# Substitutions in an antibody Fv against cold-shock protein

Target, cold-shock protein: MATGTVDFFNDTGGYGFIETEDADEDVFFHMEDVGGPDLEEGQEVEFEIEDAPKGPRAKNLKRLE

Starting Fv, numbered sequentially along its heavy (H:) and light (L:) chains: VH: EVQLVQSGAEVKKPGSSVKVSCKASGGSIGFYIISWVRQAPGQGLEWMGAILFIIEAPNYAQKFQGRVTITADESTSTAYMELSSLRSEDTAVYYCARAVGRSLYIEYWGQGTLVTVSS VL: NFMLTQPHSVSESPGKTVTISCTRSSGSDGLKYLQWYQQRPGSAPTTVIYEGDKRPSGVPDRFSGSIDSSSNSASLTISGLKTEDEADYYCQSREENTDYMVFGGGTKLTVL

Co-folded model of the target and the binder:
Amino acid sequence: MATGTVDFFNDTGGYGFIETEDADEDVFFHMEDVGGPDLEEGQEVEFEIEDAPKGPRAKNLKRLE
Amino acid sequence: EVQLVQSGAEVKKPGSSVKVSCKASGGSIGFYIISWVRQAPGQGLEWMGAILFIIEAPNYAQKFQGRVTITADESTSTAYMELSSLRSEDTAVYYCARAVGRSLYIEYWGQGTLVTVSS
Amino acid sequence: NFMLTQPHSVSESPGKTVTISCTRSSGSDGLKYLQWYQQRPGSAPTTVIYEGDKRPSGVPDRFSGSIDSSSNSASLTISGLKTEDEADYYCQSREENTDYMVFGGGTKLTVL
Repeated sequence: MATGTVDFFNDTGGYGFIETEDADEDVFFHMEDVGGPDLEEGQEVEFEIEDAPKGPRAKNLKRLE
Repeated sequence: EVQLVQSGAEVKKPGSSVKVSCKASGGSIGFYIISWVRQAPGQGLEWMGAILFIIEAPNYAQKFQGRVTITADESTSTAYMELSSLRSEDTAVYYCARAVGRSLYIEYWGQGTLVTVSS
Repeated sequence: NFMLTQPHSVSESPGKTVTISCTRSSGSDGLKYLQWYQQRPGSAPTTVIYEGDKRPSGVPDRFSGSIDSSSNSASLTISGLKTEDEADYYCQSREENTDYMVFGGGTKLTVL
């Protein structure tokens, strides 16, 4: 279980990137993997990191507080 | 080192379309956000739209909505911008650019592609 | 949607200081995400300031950026002007939660 901050979010495109100390690079997320209500940039989140050929991806992403 | 290499200059007739390519190399390109920016002679920079390579879900500036199509082919590391129904005022240098960070500042610019629309 | 307005031209003598303004037409959220680009004739632009006041590696510290929320504007300041600084300068920003970019109209800097 990792934590981080939504550093960039594209609401129209349905994706974003999480800045986290739990990975060497920003972690990609897609809105399909977000549990719960709306996200916005600056939101703190918890998630699972899935290593993929193209780079780390977030799964089971949830807002913190 | 990341490089963005664009296709060569083109001369087009009014009413036709142009498709400019932008090949990314030298880095992990899967999560690149590629923006397209044009500059008419003696004029300023004008954002046209952007795409993330792996999602292929572009977003467009309102001015170009309906005339521009931005696509990406991750397997060839190449983004494309197609502008249809060309007019003489579409004569410009077209840049692809890699936008990064929370501000989407442009880290790398392609060399530019001159598109000339004339009869 | 918003617009970024810049003066069309500014000029100043070598060794002096110039400031180029960039005013946002509505809202202020994009000012903290504001970049400045330098473009010399015949070349692609290059970044001189990002995120309001940060310099990329290799950009001299005589280039600085600032934000003034009270006037809804940003500024690029170039001190110790050199003839090589003669170029066009563009501000650019984005809206939060989108990938939309907006460029200012550009400012031609002349170093006399």

All structures and outcomes are computed predictions, with no laboratory measurement behind them.

## 1. L:T98I

Against the incumbent, initially the starting design, L:T98I likely loses on binding. In CDR-L3, L:Thr98 forms a backbone-to-backbone hydrogen bond with target Phe9 (target residues carry no prefix). Isoleucine loses this bond, and neighbouring L:Asp99 shifts its packing from Asn10 to Phe8. The larger side chain may displace the loop.

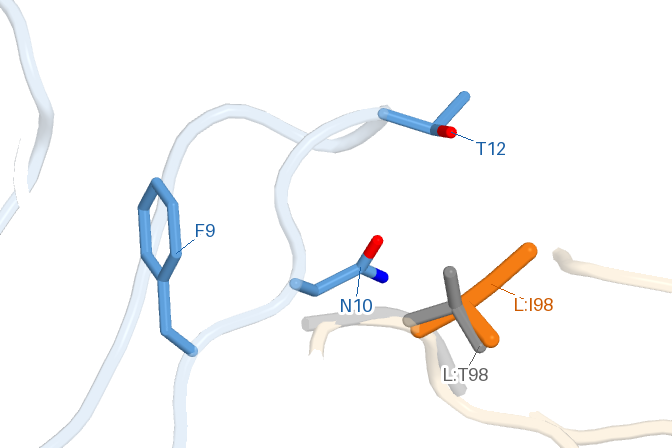
L:T98I beside Phe9, Asn10 and Thr12, with the old side chain gray, the new one orange and target residues blue. These views use one predicted model apiece and draw its polar contacts as dashes; the discussion ignores those that don't recur across predictions.

## 2. H:R102S

The predicted affinity conferred by H:R102S roughly equals the incumbent's. Serine rests against Asp7 as the CDR-H3 arginine does, suggesting that this contact requires neither length nor positive charge. Ties, like losses, are not carried forward.

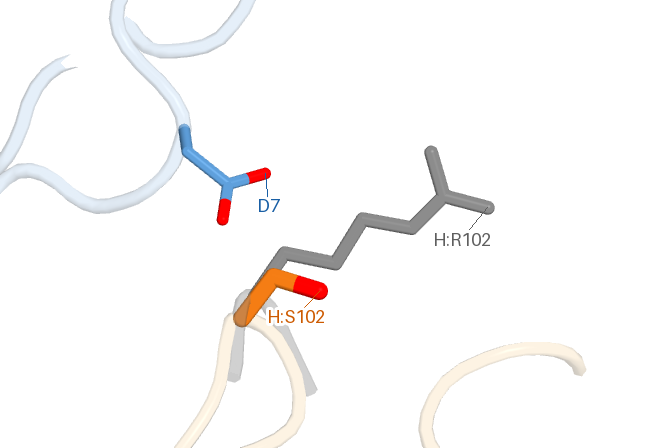
H:R102S beside target Asp7.

## 3. H:L52I

It would seem that H:L52I leaves predicted affinity about where it was. In CDR-H2, H:Leu52 touches the aromatic cluster of Tyr15, Phe17 and Phe28. Isoleucine gives up Phe28, and some CDR-L3 contacts lapse, but the remaining hydrophobic packing apparently suffices.

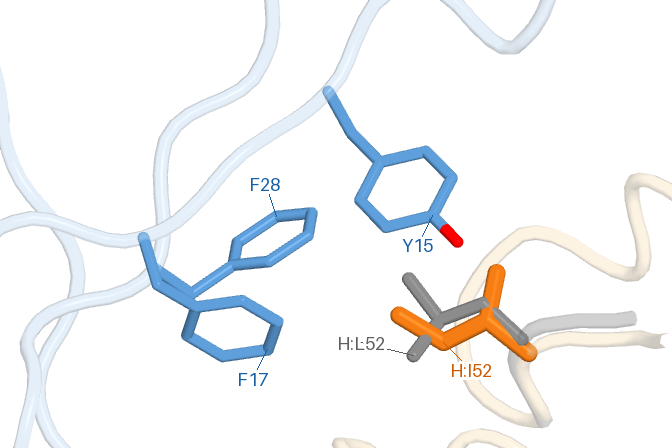
H:L52I with target Tyr15, Phe17 and Phe28.

## 4. H:I54Y

Against the incumbent, H:I54Y likely ties on binding. The CDR-H2 isoleucine lies against Phe28 and Lys54, whereas tyrosine keeps only Lys54. Other heavy-chain residues still cover Phe28, which may explain the tolerance.

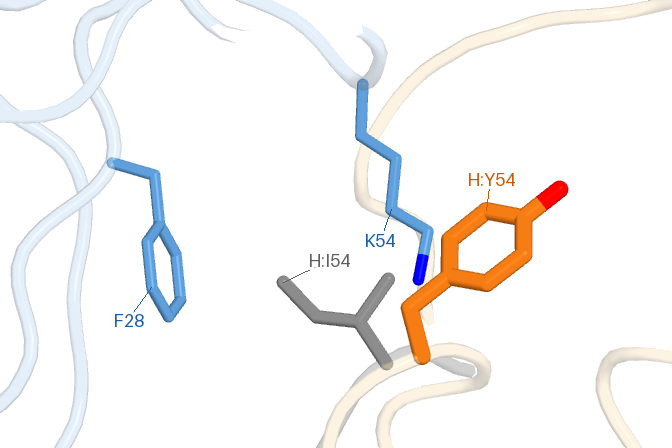
H:I54Y with target Phe28 and Lys54.

## 5. L:R94T, L:T98L and L:D99E

The modelled affinity conferred by L:R94T, L:T98L and L:D99E trails the incumbent's by a wide margin. The original CDR-L3 residues supply Phe8 packing, a salt bridge to Glu41, and hydrogen bonds to Phe9 and Asn10. The variant cannot be placed reliably, so its contacts are unknown, and this design alone singles out no substitution.

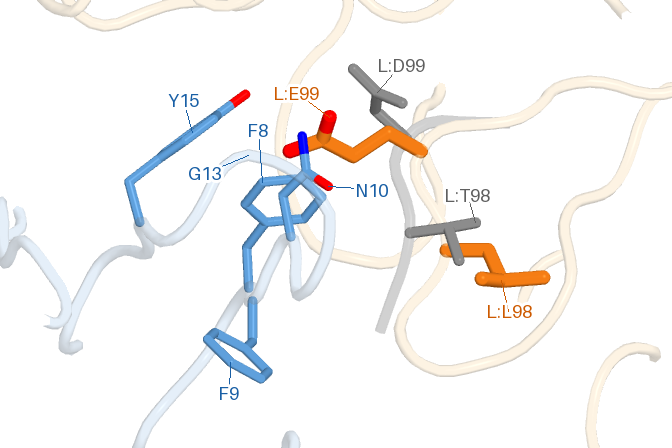
L:D99E and L:T98L laid onto the incumbent's pose, with target Phe8, Phe9, Asn10, Gly13 and Tyr15.

## 6. H:R102Y

H:R102Y appears to leave computed affinity essentially unchanged. Tyrosine preserves the arginine's contact with Asp7, so this site seems to accommodate a large ring as readily as a small serine.

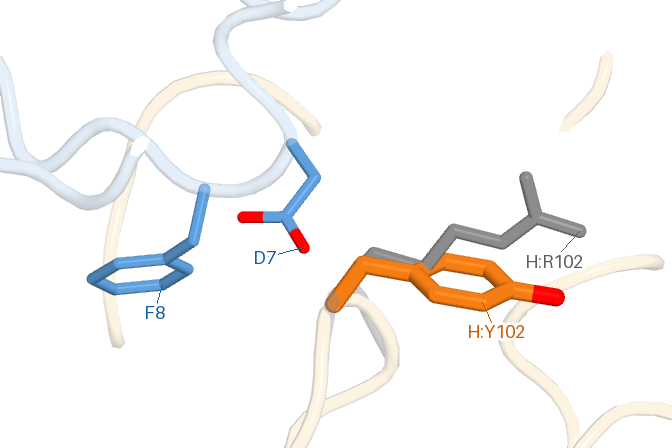
H:R102Y with target Asp7 and Phe8.

## 7. L:N97Y

L:N97Y likely ties with the incumbent on binding. Tyrosine keeps the asparagine's Phe9 packing and backbone bond to Asp11. It exchanges a hydrogen bond to Glu41 for packing against Glu40 and Glu41, while L:Arg94 gains a bond to the Phe9 backbone. These changes plausibly cancel.

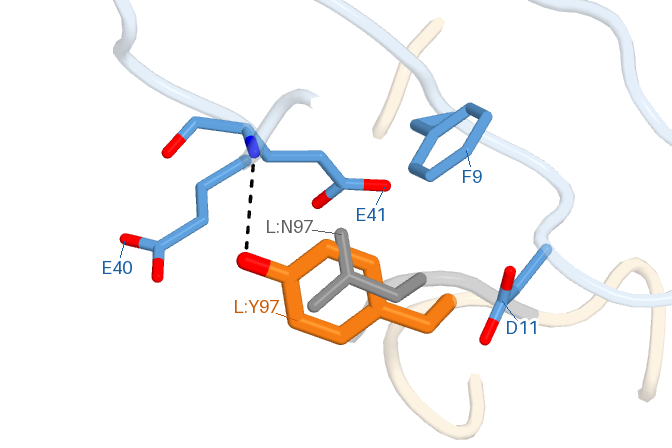
L:N97Y with target Phe9, Asp11, Glu40 and Glu41.

## 8. H:S28E, H:F31H and H:L52V

The predicted affinity conferred by H:S28E, H:F31H and H:L52V trails the incumbent's. Beforehand, H:Ser28 in CDR-H1 only grazes Lys54, while H:Phe31 and H:Leu52 cover the aromatic cluster. No dependable pose emerges for the variant. A more polar ring and a shorter aliphatic side chain may cover the cluster less well, but their effects are not separated.

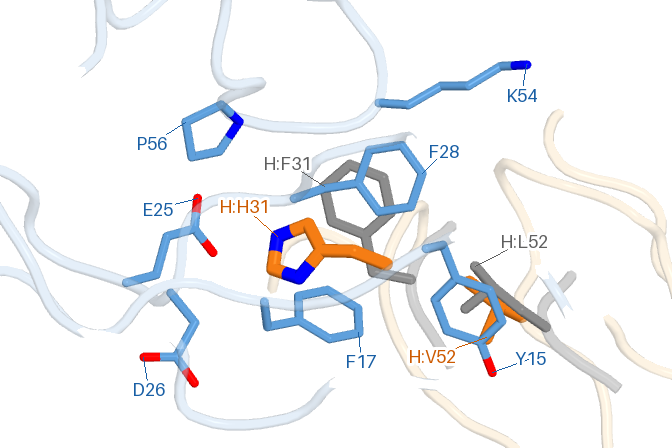
H:F31H and H:L52V with target Tyr15, Phe17, Glu25, Asp26, Phe28, Lys54 and Pro56.

## 9. H:R102H

It would seem that H:R102H leaves modelled affinity about where it was. Histidine retains the Asp7 packing and adds a hydrogen bond to it. The bond may merely repay the cost of removing water from both partners.

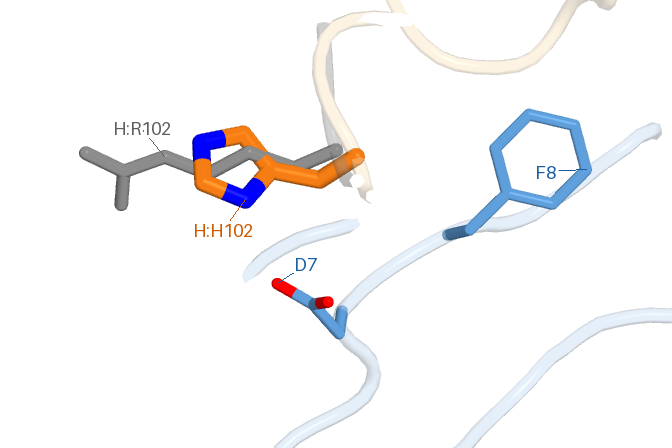
H:R102H with target Asp7 and Phe8.

## 10. L:Y33Q

Against the incumbent, L:Y33Q likely ties on binding. The CDR-L1 tyrosine only brushes Glu41, and glutamine makes no persistent contact, consistent with a peripheral position. Elsewhere, L:Asn97 loses contacts with Phe9 and Glu41, perhaps offset by a new bond from L:Arg94 to the Phe9 backbone.

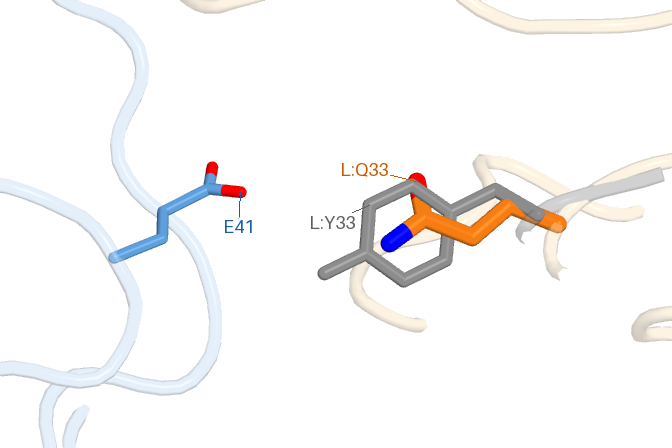
L:Y33Q with target Glu41.

## 11. L:R94M

The computed affinity conferred by L:R94M falls far below the incumbent's. L:Arg94 lies against Phe8 and forms a salt bridge with Glu41; with methionine, the complex has no reliable pose. Methionine is long but uncharged, so the arginine's charged, hydrogen-bonding tip probably anchors the loop. Its loss could also account for design 5.

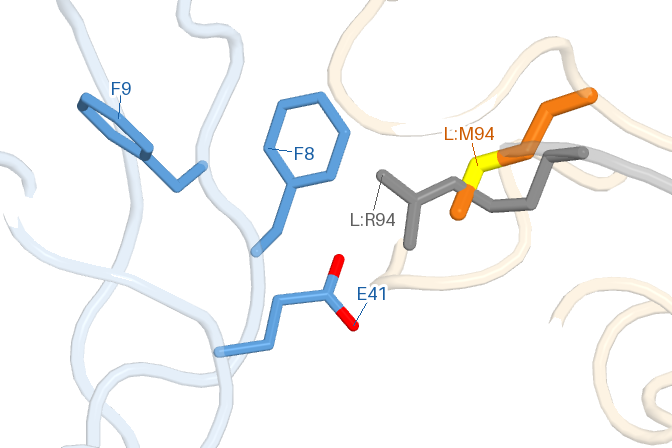
L:R94M with target Phe8, Phe9 and Glu41.

## 12. H:I55N, H:N59Q and L:E96Y

Together, H:I55N, H:N59Q and L:E96Y appear to leave predicted affinity lower. In CDR-H2, the packing of H:Ile55 against Tyr15, Phe28 and His30 gives way to a hydrogen bond with the Gly13 backbone. H:Gln59 bonds to Asn10, L:Tyr96 scarcely reaches the target, and L:Asn97 loses contacts. Reduced hydrophobic cover is a plausible cause, though it is not isolated.

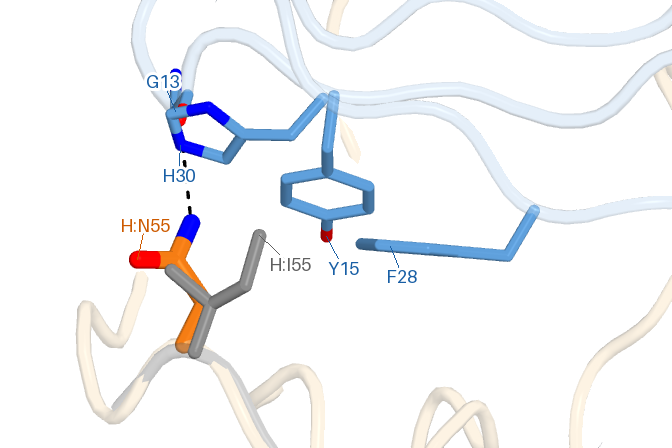
H:I55N with target Gly13, Tyr15, Phe28 and His30.

## 13. L:D99V

Against the incumbent, L:D99V likely wins on binding. Valine gives up the aspartate's hydrogen bond to Asn10 but packs against both Asn10 and Phe8. H:Asn59 gains a bond to Thr12, while H:Ile54 leaves Lys54. A nonpolar group presumably suits the Phe8 ring better than a carboxylate does. This design becomes the incumbent.

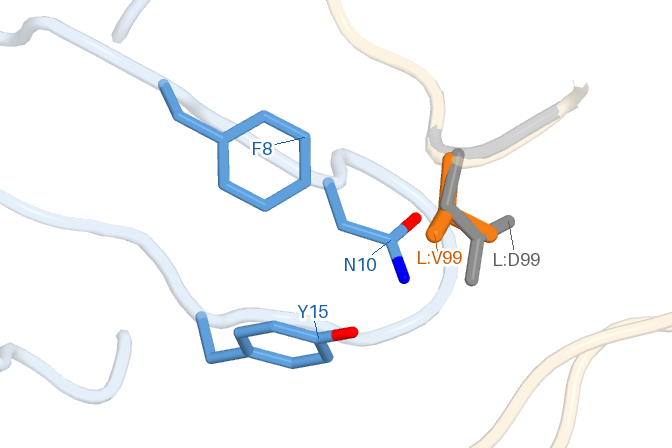
L:D99V with target Phe8, Asn10 and Tyr15.

## 14. H:R102V, L:E96V and L:N97H

The predicted affinity conferred by H:R102V, L:E96V and L:N97H trails the new incumbent's by a wide margin. H:Val102 still meets Asp7, but L:Val96 largely withdraws from Glu41. L:His97 keeps the Asp11 backbone bond and hydrogen-bonds to Glu40 instead of Glu41, while L:Thr98 loses its bond to Phe9. Given the tolerance at H:102, a disturbed CDR-L3 is the likelier explanation.

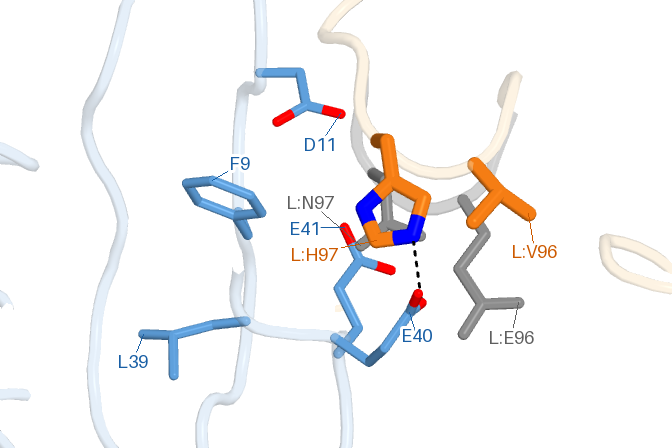
L:N97H and L:E96V with target Phe9, Asp11, Leu39, Glu40 and Glu41.

## 15. H:F31N, H:R102N and L:T98S

It would seem that H:F31N, H:R102N and L:T98S leave modelled affinity lower. H:Phe31 spans Phe17, Phe28, Lys54 and Gly55, whereas asparagine reaches only Phe17. H:Asn102 still contacts Asp7 and L:Ser98 keeps the Phe9 bond, so suspicion falls on the missing ring.

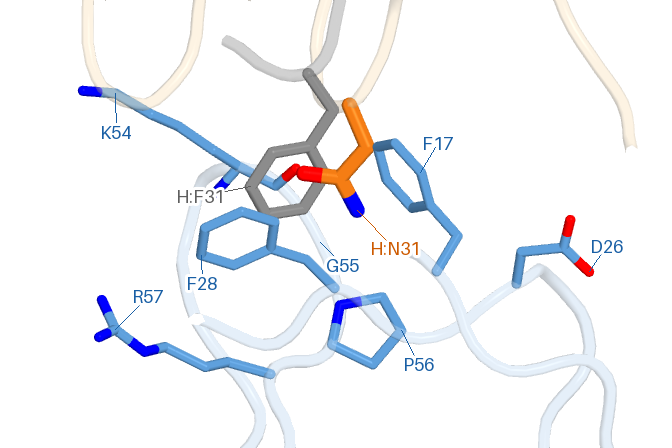
H:F31N with target Phe17, Asp26, Phe28, Lys54, Gly55, Pro56 and Arg57.

## 16. H:L104P, L:L31N and L:T98S

The combination of H:L104P, L:L31N and L:T98S likely ties with the incumbent on binding. Proline preserves the CDR-H3 leucine's contact with Phe8, neither residue at L:31 engages the target steadily, and serine keeps the backbone bond to Phe9. This tolerance of L:T98S further implicates H:F31N in design 15.

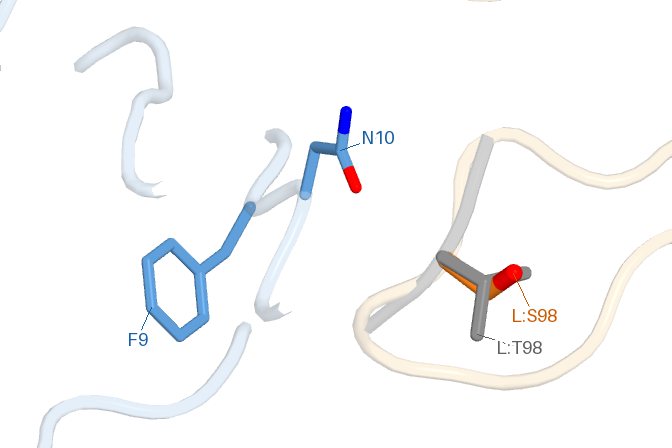
L:T98S with target Phe9 and Asn10.

## 17. H:F31R

The computed affinity conferred by H:F31R trails the incumbent's. Arginine keeps the phenylalanine's contacts with Phe17 and Gly55 but loses Phe28 and Lys54. It adds a salt bridge to Glu25 and hydrogen bonds to the Asp26 and Pro56 backbones. These polar gains apparently cannot replace a ring seated on the aromatic cluster.

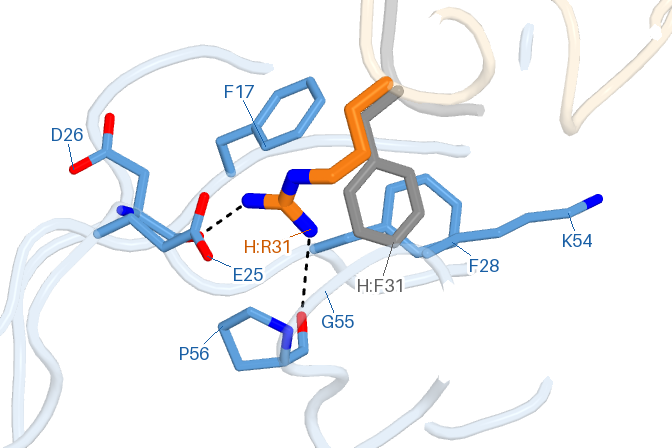
H:F31R with target Phe17, Glu25, Asp26, Phe28, Lys54, Gly55 and Pro56.

## 18. H:G30A, L:Y33L and L:E96R

H:G30A, L:Y33L and L:E96R together appear to leave predicted affinity higher. Unlike glycine, H:Ala30 in CDR-H1 reaches Lys54, which H:Phe31 now releases. L:Leu33 makes no lasting contact. L:Arg96 only skims Glu41, but replacing the glutamate removes a close pairing of negative charges. Added packing and reduced repulsion may both contribute, and neither is isolated. All three substitutions are kept.

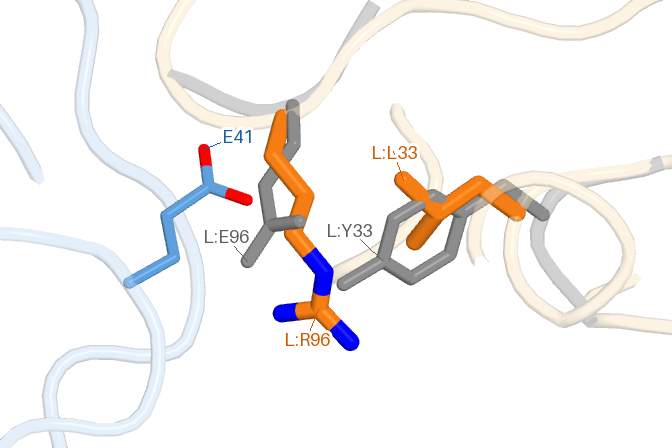
L:E96R and L:Y33L with target Glu41.

## Final design and target preferences

Design 18, carrying H:G30A, L:Y33L, L:E96R and L:D99V, is the best overall. Its interface is modelled with confidence, and it is predicted to bind far better than the starting Fv.

Final sequence: VH: EVQLVQSGAEVKKPGSSVKVSCKASGGSIAFYIISWVRQAPGQGLEWMGAILFIIEAPNYAQKFQGRVTITADESTSTAYMELSSLRSEDTAVYYCARAVGRSLYIEYWGQGTLVTVSS VL: NFMLTQPHSVSESPGKTVTISCTRSSGSDGLKLLQWYQQRPGSAPTTVIYEGDKRPSGVPDRFSGSIDSSSNSASLTISGLKTEDEADYYCQSRERNTVYMVFGGGTKLTVL

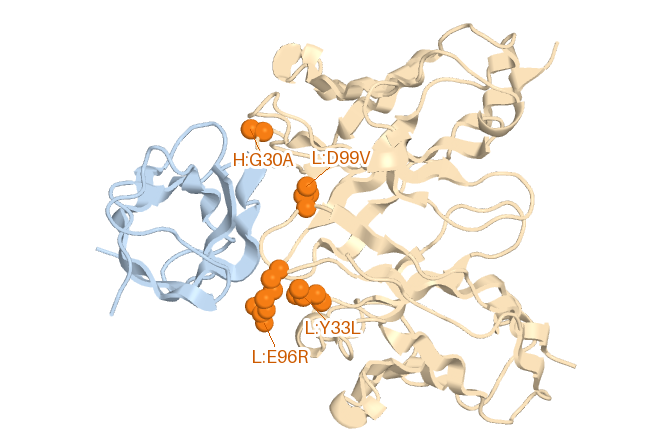
The final complex, with the target pale blue, the binder pale orange and side chains that differ from the start as orange spheres.

On the heavy chain, the predictions favor hydrophobic cover for target Tyr15, Phe17 and Phe28: phenylalanine at H:31, leucine or isoleucine at H:52, and isoleucine at H:55. Alanine at H:30 joins the framework salt bridge from H:Glu74 in engaging Lys54. H:102 accepts varied side chains without apparent gain.

On the light chain, they favor arginine at L:94 to engage Phe8 and Glu41, and a small nonpolar residue such as valine at L:99. Asparagine or tyrosine at L:97 and threonine or serine at L:98 preserve the backbone bonds to Asp11 and Phe9.

The predictions argue against removing L:Arg94, placing a bulky hydrophobic residue at L:98, or trading packing on the aromatic cluster for polar bonds. More tentatively, they disfavor a negative charge at L:96 beside Glu41.